Side-chain swaps in a minibinder against a bacterial thioredoxin family protein

The surface covered by this binder lies around the Cys-Pro-Leu-Cys motif of a bacterial thioredoxin family protein, where loops and short stretches of helix present a mixture of nonpolar and charged side chains. The binder is a three-helix miniprotein of 63 residues. All structures here are models, and all effects on binding are computed from them rather than measured.

Target sequence: MTKRKIEVFTAGCPLCDDTLTLVQESVSACGCEVIERRCTDNNRCAEALQYGVRTMPTVVVDGEIVFEGRINRAQAALLAQSAA

Starting binder sequence: NNQGLSEREVRRLRRWFERQLREMERAGGPEKARRLRRIFERAKRELGIEAAFHIFAFAWAQQ

The two are predicted to dock like this:
């Protein structure tokens, strides 16, 4: 089973929390690594700049932006499929 | 294309938005708070309220 690295870039806003929860729920069966990259005024995420992130939240899979902005359950389900 | 936020979601985001700006003003950054509010209002006018919240969240995190 190949595990994917899923990075969720967040500003700690309600849109970000909702998206993080959906991602975690949708990929729980695959054992994929889900990492919250919380970017704040005291801790700017270098990876956000490296990947070209321009909205919060943003979902990155194995170094590539997959979703920009909040997602719904159908979009989150696509992560589980691609992660398999 | 239906991308609107529900009324409940708008209330949650509005409370979060106002809290961040108020805290920024209190921490000695009223000029930053004014710029971020302008970014939000422009984005809301041009792209809609949902896009405005996404853009604001990123801009706020960049300070």
């Amino acid at each position: 089973m190949t595990k994917r690295k899923i990075e969720v870039f967040t500003a700690g806003c309600p849109l970000c929390d909702d998206t993080l929860t959906l991602v975690q729920e949708s990929v729980s069966a695959c054992g994929c690594e889900v990492i919250e990259r919380r970017c704040t005024d005291n801790n700017r995420c270098a990876e956000a700049l490296q990947y070209g992130v321009r909205t919060m939240p943003t979902v990155v899979v194995d170094g590539e932006i997959v979703f920009e902005g909040r997602i719904n359950r159908a979009q989150a389900a696509l992560l589980a499929q691609s992660a398999a | 294309n239906n991308q609107g936020l529900s009324e409940r979601e708008v209330r949650r985001l509005r409370r979060w938005f106002e809290r961040q700006l108020r805290e920024m003003e209190r921490a000695g950054g009223p000029e930053k708070a004014r710029r971020l509010r302008r970014i939000f209002e422009r984005a809301k006018r041009e792209l809609g309220i949902e896009a405005a919240f996404h853009i604001f969240a990123f801009a706020w995190a960049q300070q």

Each mutant is made from the best design so far and compared with it. Swapped residues always belong to the binder. The first reference is the starting design, which has no reliable placement on the target.

The first mutant carries phenylalanine in place of Leu5, and computed binding stays about the same. The swap puts an aromatic ring in the loop before helix 1. Neither version docks convincingly, so there are no contacts to compare.

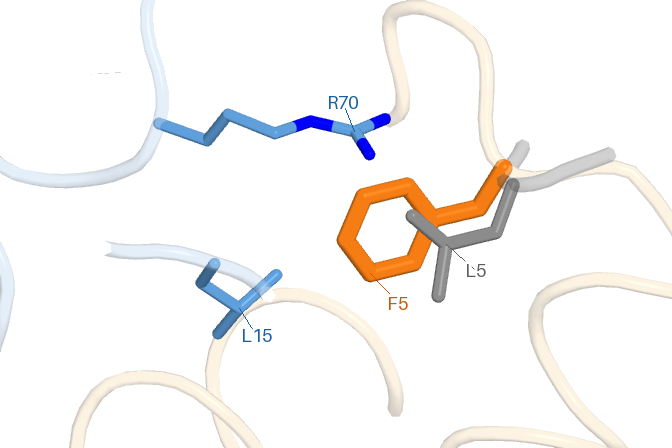
Phenylalanine in place of Leu5, with target Leu15 and Arg70; in the close-ups the old side chain is gray, the new one orange and target residues blue. Dashes in these pictures mark polar contacts in a single prediction; the text follows the consensus of the predictions, so the two can differ.

Leucine in place of Glu9 comes out level in the prediction. Helix 1 trades a negative charge for a nonpolar branch, and the binder's position remains uncertain. Glutamate stays.

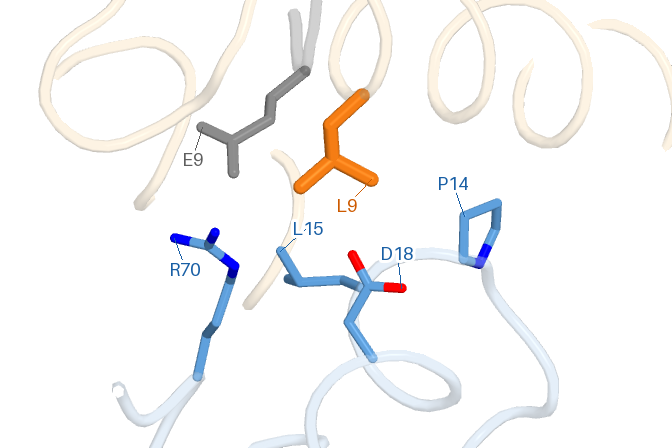
Leucine in place of Glu9, with target Pro14, Leu15, Asp18 and Arg70.

With isoleucine in place of Trp16, computed binding goes down. This helix 1 swap replaces a broad indole ring with a smaller, branched side chain. Lost nonpolar surface is a plausible cause, but neither design is placed well enough to confirm it. Tryptophan is retained.

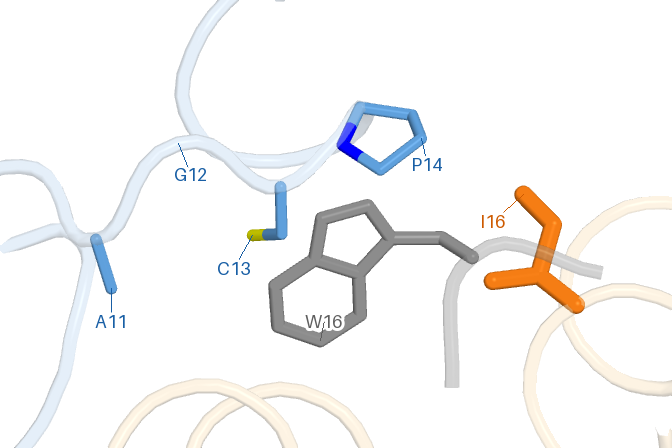
Isoleucine in place of Trp16, with target Ala11, Gly12, Cys13 and Pro14.

Alanine in place of Glu50 is roughly equivalent by the score. Removing this carboxylate from helix 3 leaves the binding mode unresolved, and the starting design remains the reference.

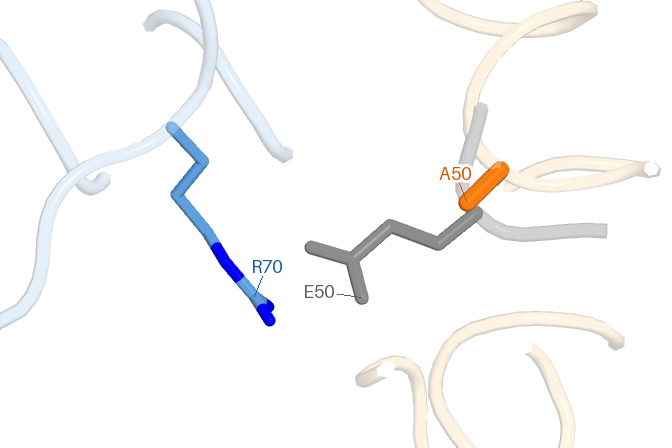
Alanine in place of Glu50, with target Arg70.

Alanine in place of His54, also in helix 3, comes out ahead in the prediction. The binder now takes up a defined position, with Ala54 resting against target Thr55 and forming a hydrogen bond from its backbone to that of target Met56. Such a bond needs the two main chains close together, and a methyl group probably permits an approach that the imidazole ring obstructs. This mutant becomes the best design so far.

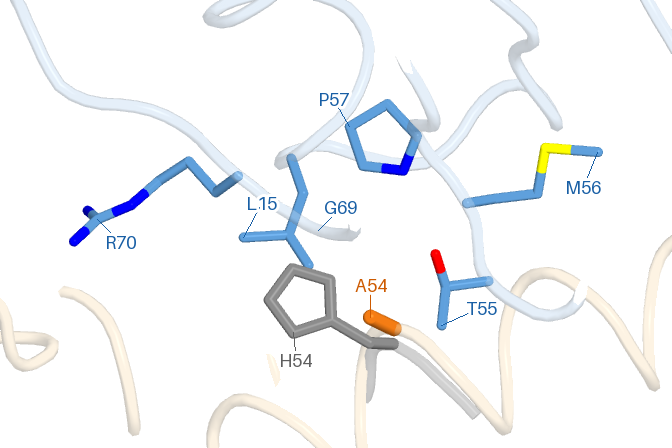
Alanine in place of His54, with target Leu15, Thr55, Met56, Pro57, Gly69 and Arg70.

Glutamate in place of Arg34 leaves computed binding essentially unchanged. Neither side chain at this helix 2 position keeps up a contact with the target, which may be why even a charge reversal matters so little. The swap is not kept.

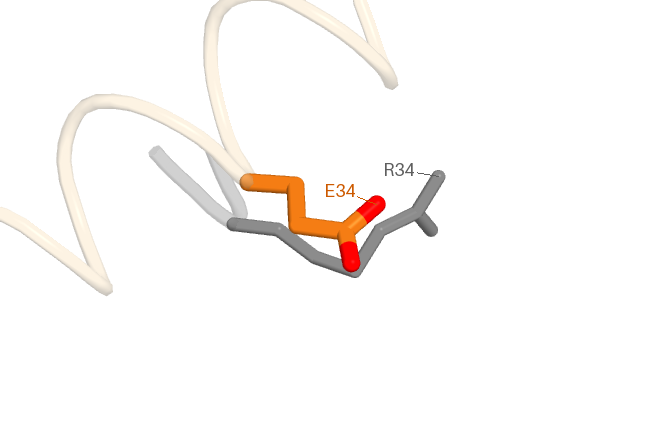
Glutamate in place of Arg34, with no target residue near enough to be drawn.

A mutant with glutamate in place of Arg42 draws even in the prediction. This site, further along helix 2, also makes no lasting contact with the target in either form, and arginine stays.

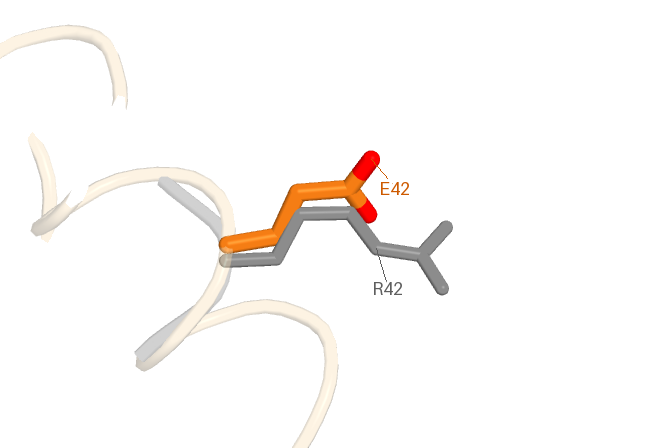
Glutamate in place of Arg42, with no target residue within drawing range.

The next mutant combines aspartate in place of Glu9 with lysine in place of Arg19, and is comparable by the score. Both helix 1 swaps conserve charge. Aspartate keeps the salt bridge that glutamate makes with target Arg70, though it also lies near the negative charge of target Asp18. Position 19 does not engage the target consistently with either residue. Neither swap is carried forward.

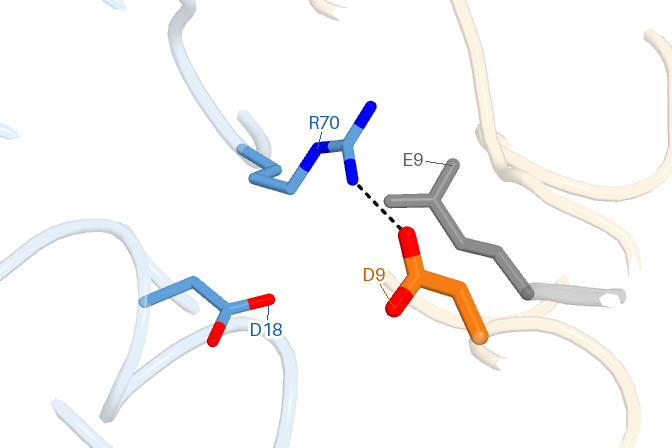
Aspartate in place of Glu9, with target Asp18 and Arg70.

With valine in place of Ala54, computed binding goes down sharply. Alanine sits against target Thr55 and bonds to the backbone of target Met56, whereas the valine mutant has no dependable docking position. Valine adds just two methyl groups, but they branch right beside the main chain and also suit a helix less well. Since histidine too is inferior to alanine here, the simplest inference is that the site has very little room.

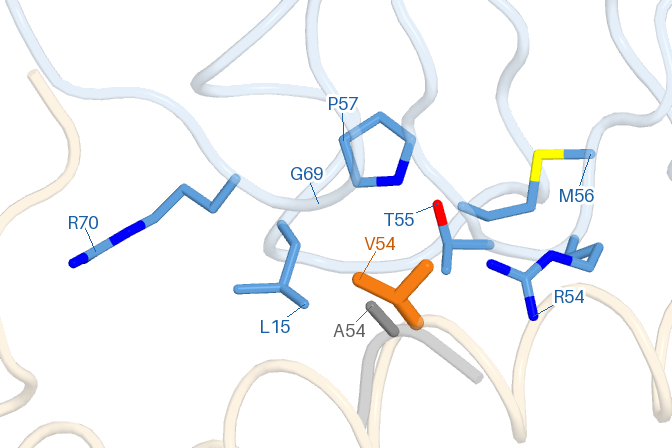
Valine in place of Ala54, laid onto the earlier design's pose, with target residues including Leu15, Thr55, Met56 and Pro57.

Aspartate in place of Gln63 comes out behind in the prediction. The glutamine, at the binder's C terminus, only grazes target Arg44, and after the swap the placement of the whole binder becomes uncertain. An acid might be expected to suit a nearby arginine, so the contacts do not explain this result. Glutamine is retained.

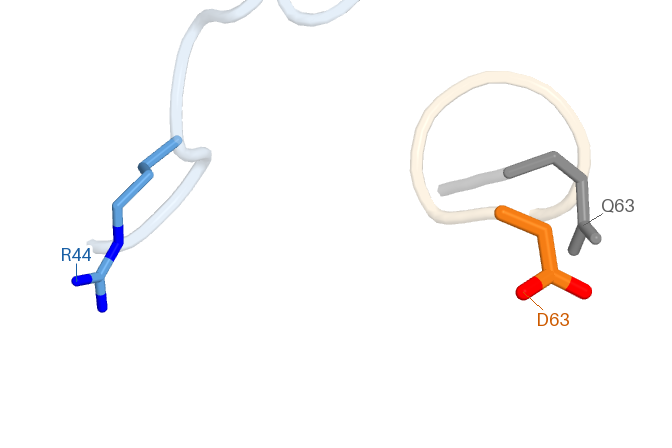
Aspartate in place of Gln63, with target Arg44.

Methionine in place of Gln62 is superior by the score. At this end of helix 3, glutamine has a backbone hydrogen bond with target Arg44, while methionine instead lies against target Cys39 and Leu49. A flexible, nonpolar side chain suits these neighbors, and covering them probably gains more than the polar contact provides. The swap joins Ala54 in the best design so far.

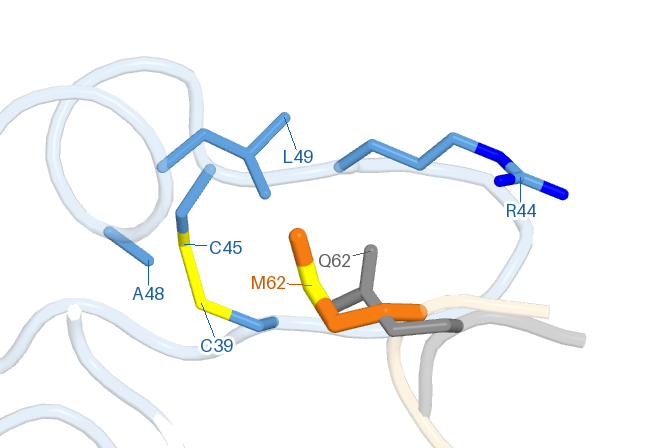
Methionine in place of Gln62, with target Cys39, Arg44, Cys45, Ala48 and Leu49.

Leucine in place of Met24 makes no appreciable difference to computed binding. One nonpolar residue replaces another in helix 1, and neither stays in touch with the target. The best design so far is unchanged.

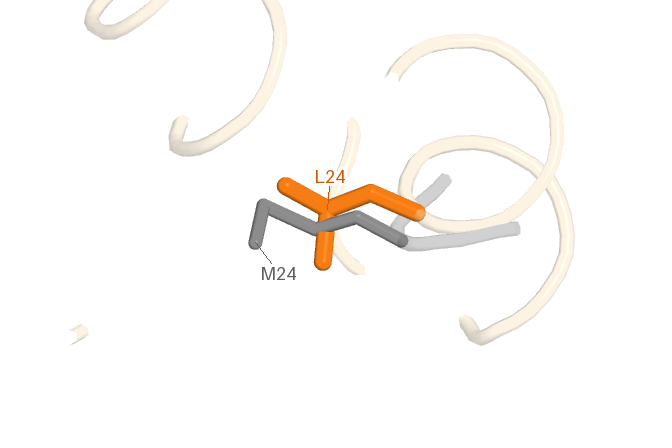
Leucine in place of Met24, with no target residue close enough to show.

Isoleucine in place of Ala61 comes out far behind in the prediction. The alanine, in helix 3, nestles against target Ala11 and Cys39, and with isoleucine no well-defined complex emerges. The methyl group seems to fill the available space already, so a larger branch would push the helix away. Alanine stays.

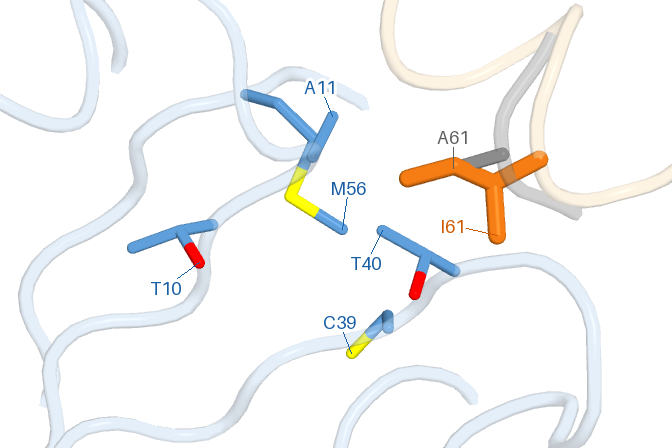
Isoleucine in place of Ala61, with target Thr10, Ala11, Cys39, Thr40 and Met56.

Histidine in place of Ala54, together with isoleucine in place of Ala61, is greatly inferior by the score. The two alanines meet target Thr55 and Met56 at one site and target Ala11 and Cys39 at the other, and the double mutant cannot be placed reliably. Crowding is again a likely cause. Isoleucine alone produces a large drop, however, so the histidine's share cannot be judged from this pair. Both swaps are dropped.

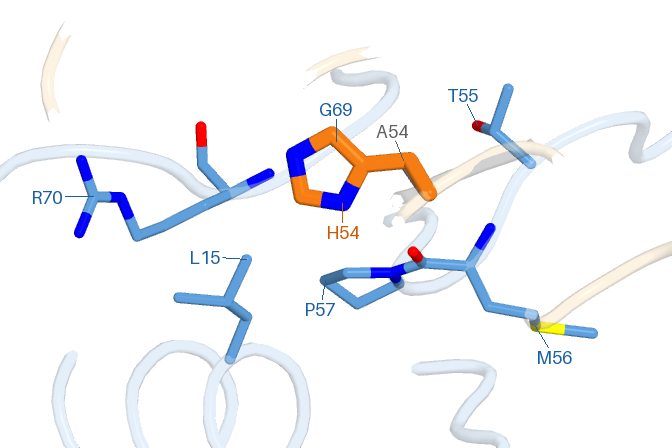
Histidine in place of Ala54, with target Leu15, Thr55, Met56, Pro57, Gly69 and Arg70.

With asparagine in place of Gln3, computed binding holds steady. Glutamine in the N-terminal loop brushes target Arg70, while the shorter amide forms a hydrogen bond with target Asn72. A bond made from a chain end competes with water and restricts motion, which may cancel its benefit. The swap is not adopted.

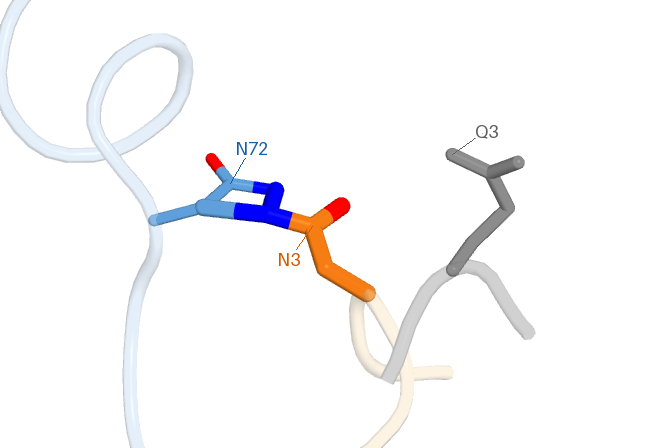
Asparagine in place of Gln3, with target Asn72.

Alanine in place of Leu13, combined with leucine in place of Met24, comes out far ahead in the prediction. In helix 1, Leu13 touches target Pro14 and Leu15, whereas alanine touches only Leu15; position 24 still has no persistent target contact. The interface also shifts elsewhere. Binder Phe53 now reaches target Leu15, while binder Glu50 loses its salt bridge to target Arg70 and binder Ala57 loses contact with target Cys13.

Because the swap at position 24 is neutral by itself on the same background, Ala13 is the likelier source of the gain, although it is not tested alone and the two may cooperate. A smaller residue plausibly lets target Leu15 settle between helices 1 and 3. Both swaps enter the best design so far.

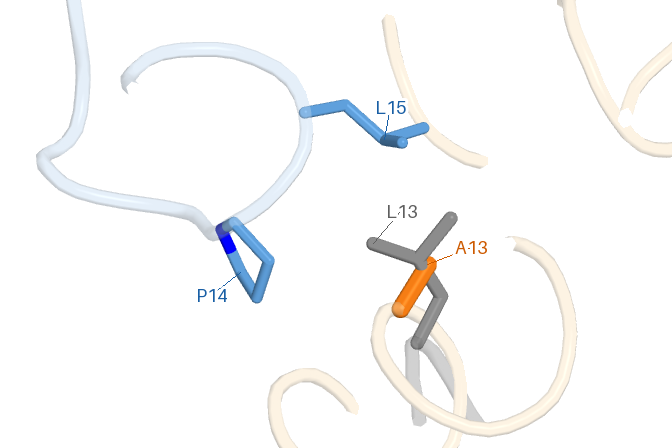
Alanine in place of Leu13, with target Pro14 and Leu15.

With phenylalanine in place of Gln3 and valine in place of Phe58, computed binding goes down steeply. Gln3 only skims target Arg70 and Asn72, but Phe58, in helix 3, spreads across the target loop formed by Val53, Arg54, Thr55 and Met56. The mutant has no trustworthy docked arrangement. Valine is probably too short to replace that ring, though neither swap is isolated and position 3 may contribute. Neither is kept.

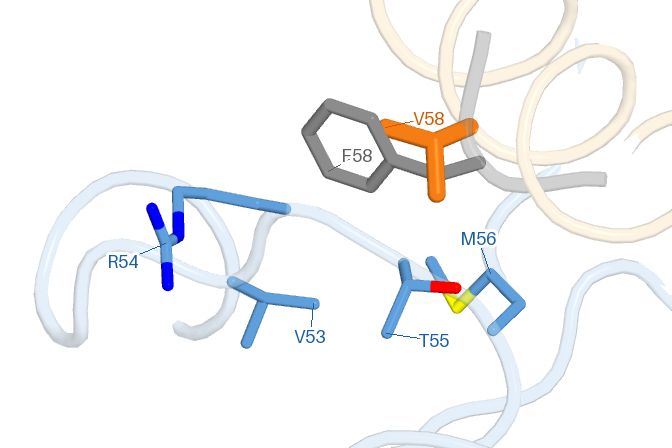
Valine in place of Phe58, with target Val53, Arg54, Thr55 and Met56.

The best design overall has alanine in place of Leu13, leucine in place of Met24, alanine in place of His54 and methionine in place of Gln62. It is far superior to the starting design by the score, and its interface is predicted with confidence.

Final binder sequence: NNQGLSEREVRRARRWFERQLRELERAGGPEKARRLRRIFERAKRELGIEAAFAIFAFAWAMQ

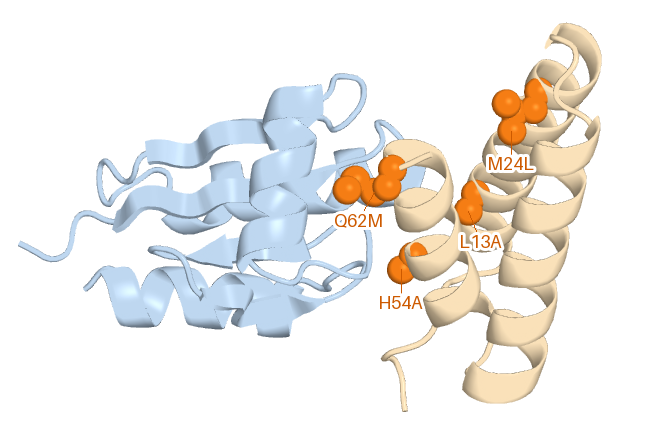
The final complex, with the target in pale blue, the binder in pale orange and the side chains that differ from the start as orange spheres.

Against this target, the predictions favor a largely nonpolar face on helices 1 and 3, with very small side chains set among large ones. Alanine is preferred at binder position 54, where the backbone bonds to target Met56, and at position 61, against target Ala11, Cys39 and Met56. It is probably preferred at position 13 as well, beside target Leu15. Around these, binder Trp16 covers the target from Ala11 to Pro14, Phe58 covers it from Val53 to Met56, and Met62 lies against target Leu49 and Met56 in the final model. Broad aromatic rings appear to suit the first two sites, and a flexible nonpolar chain the third. Binder Phe53 and Trp60 add contacts with target Leu15 and Ala11 respectively, although neither is varied.

Charged pairs accompany this face, with binder Glu9 bridging to target Arg70 and binder Arg12 to target Asp18, and either acid appears acceptable at position 9. Charge reversals on helix 2 and a new hydrogen bond from the N-terminal loop bring no computed gain. The predictions argue against bulk at positions 54 and 61, against aspartate at position 63, and against trading the ring at position 16, and probably that at position 58, for a smaller branched side chain.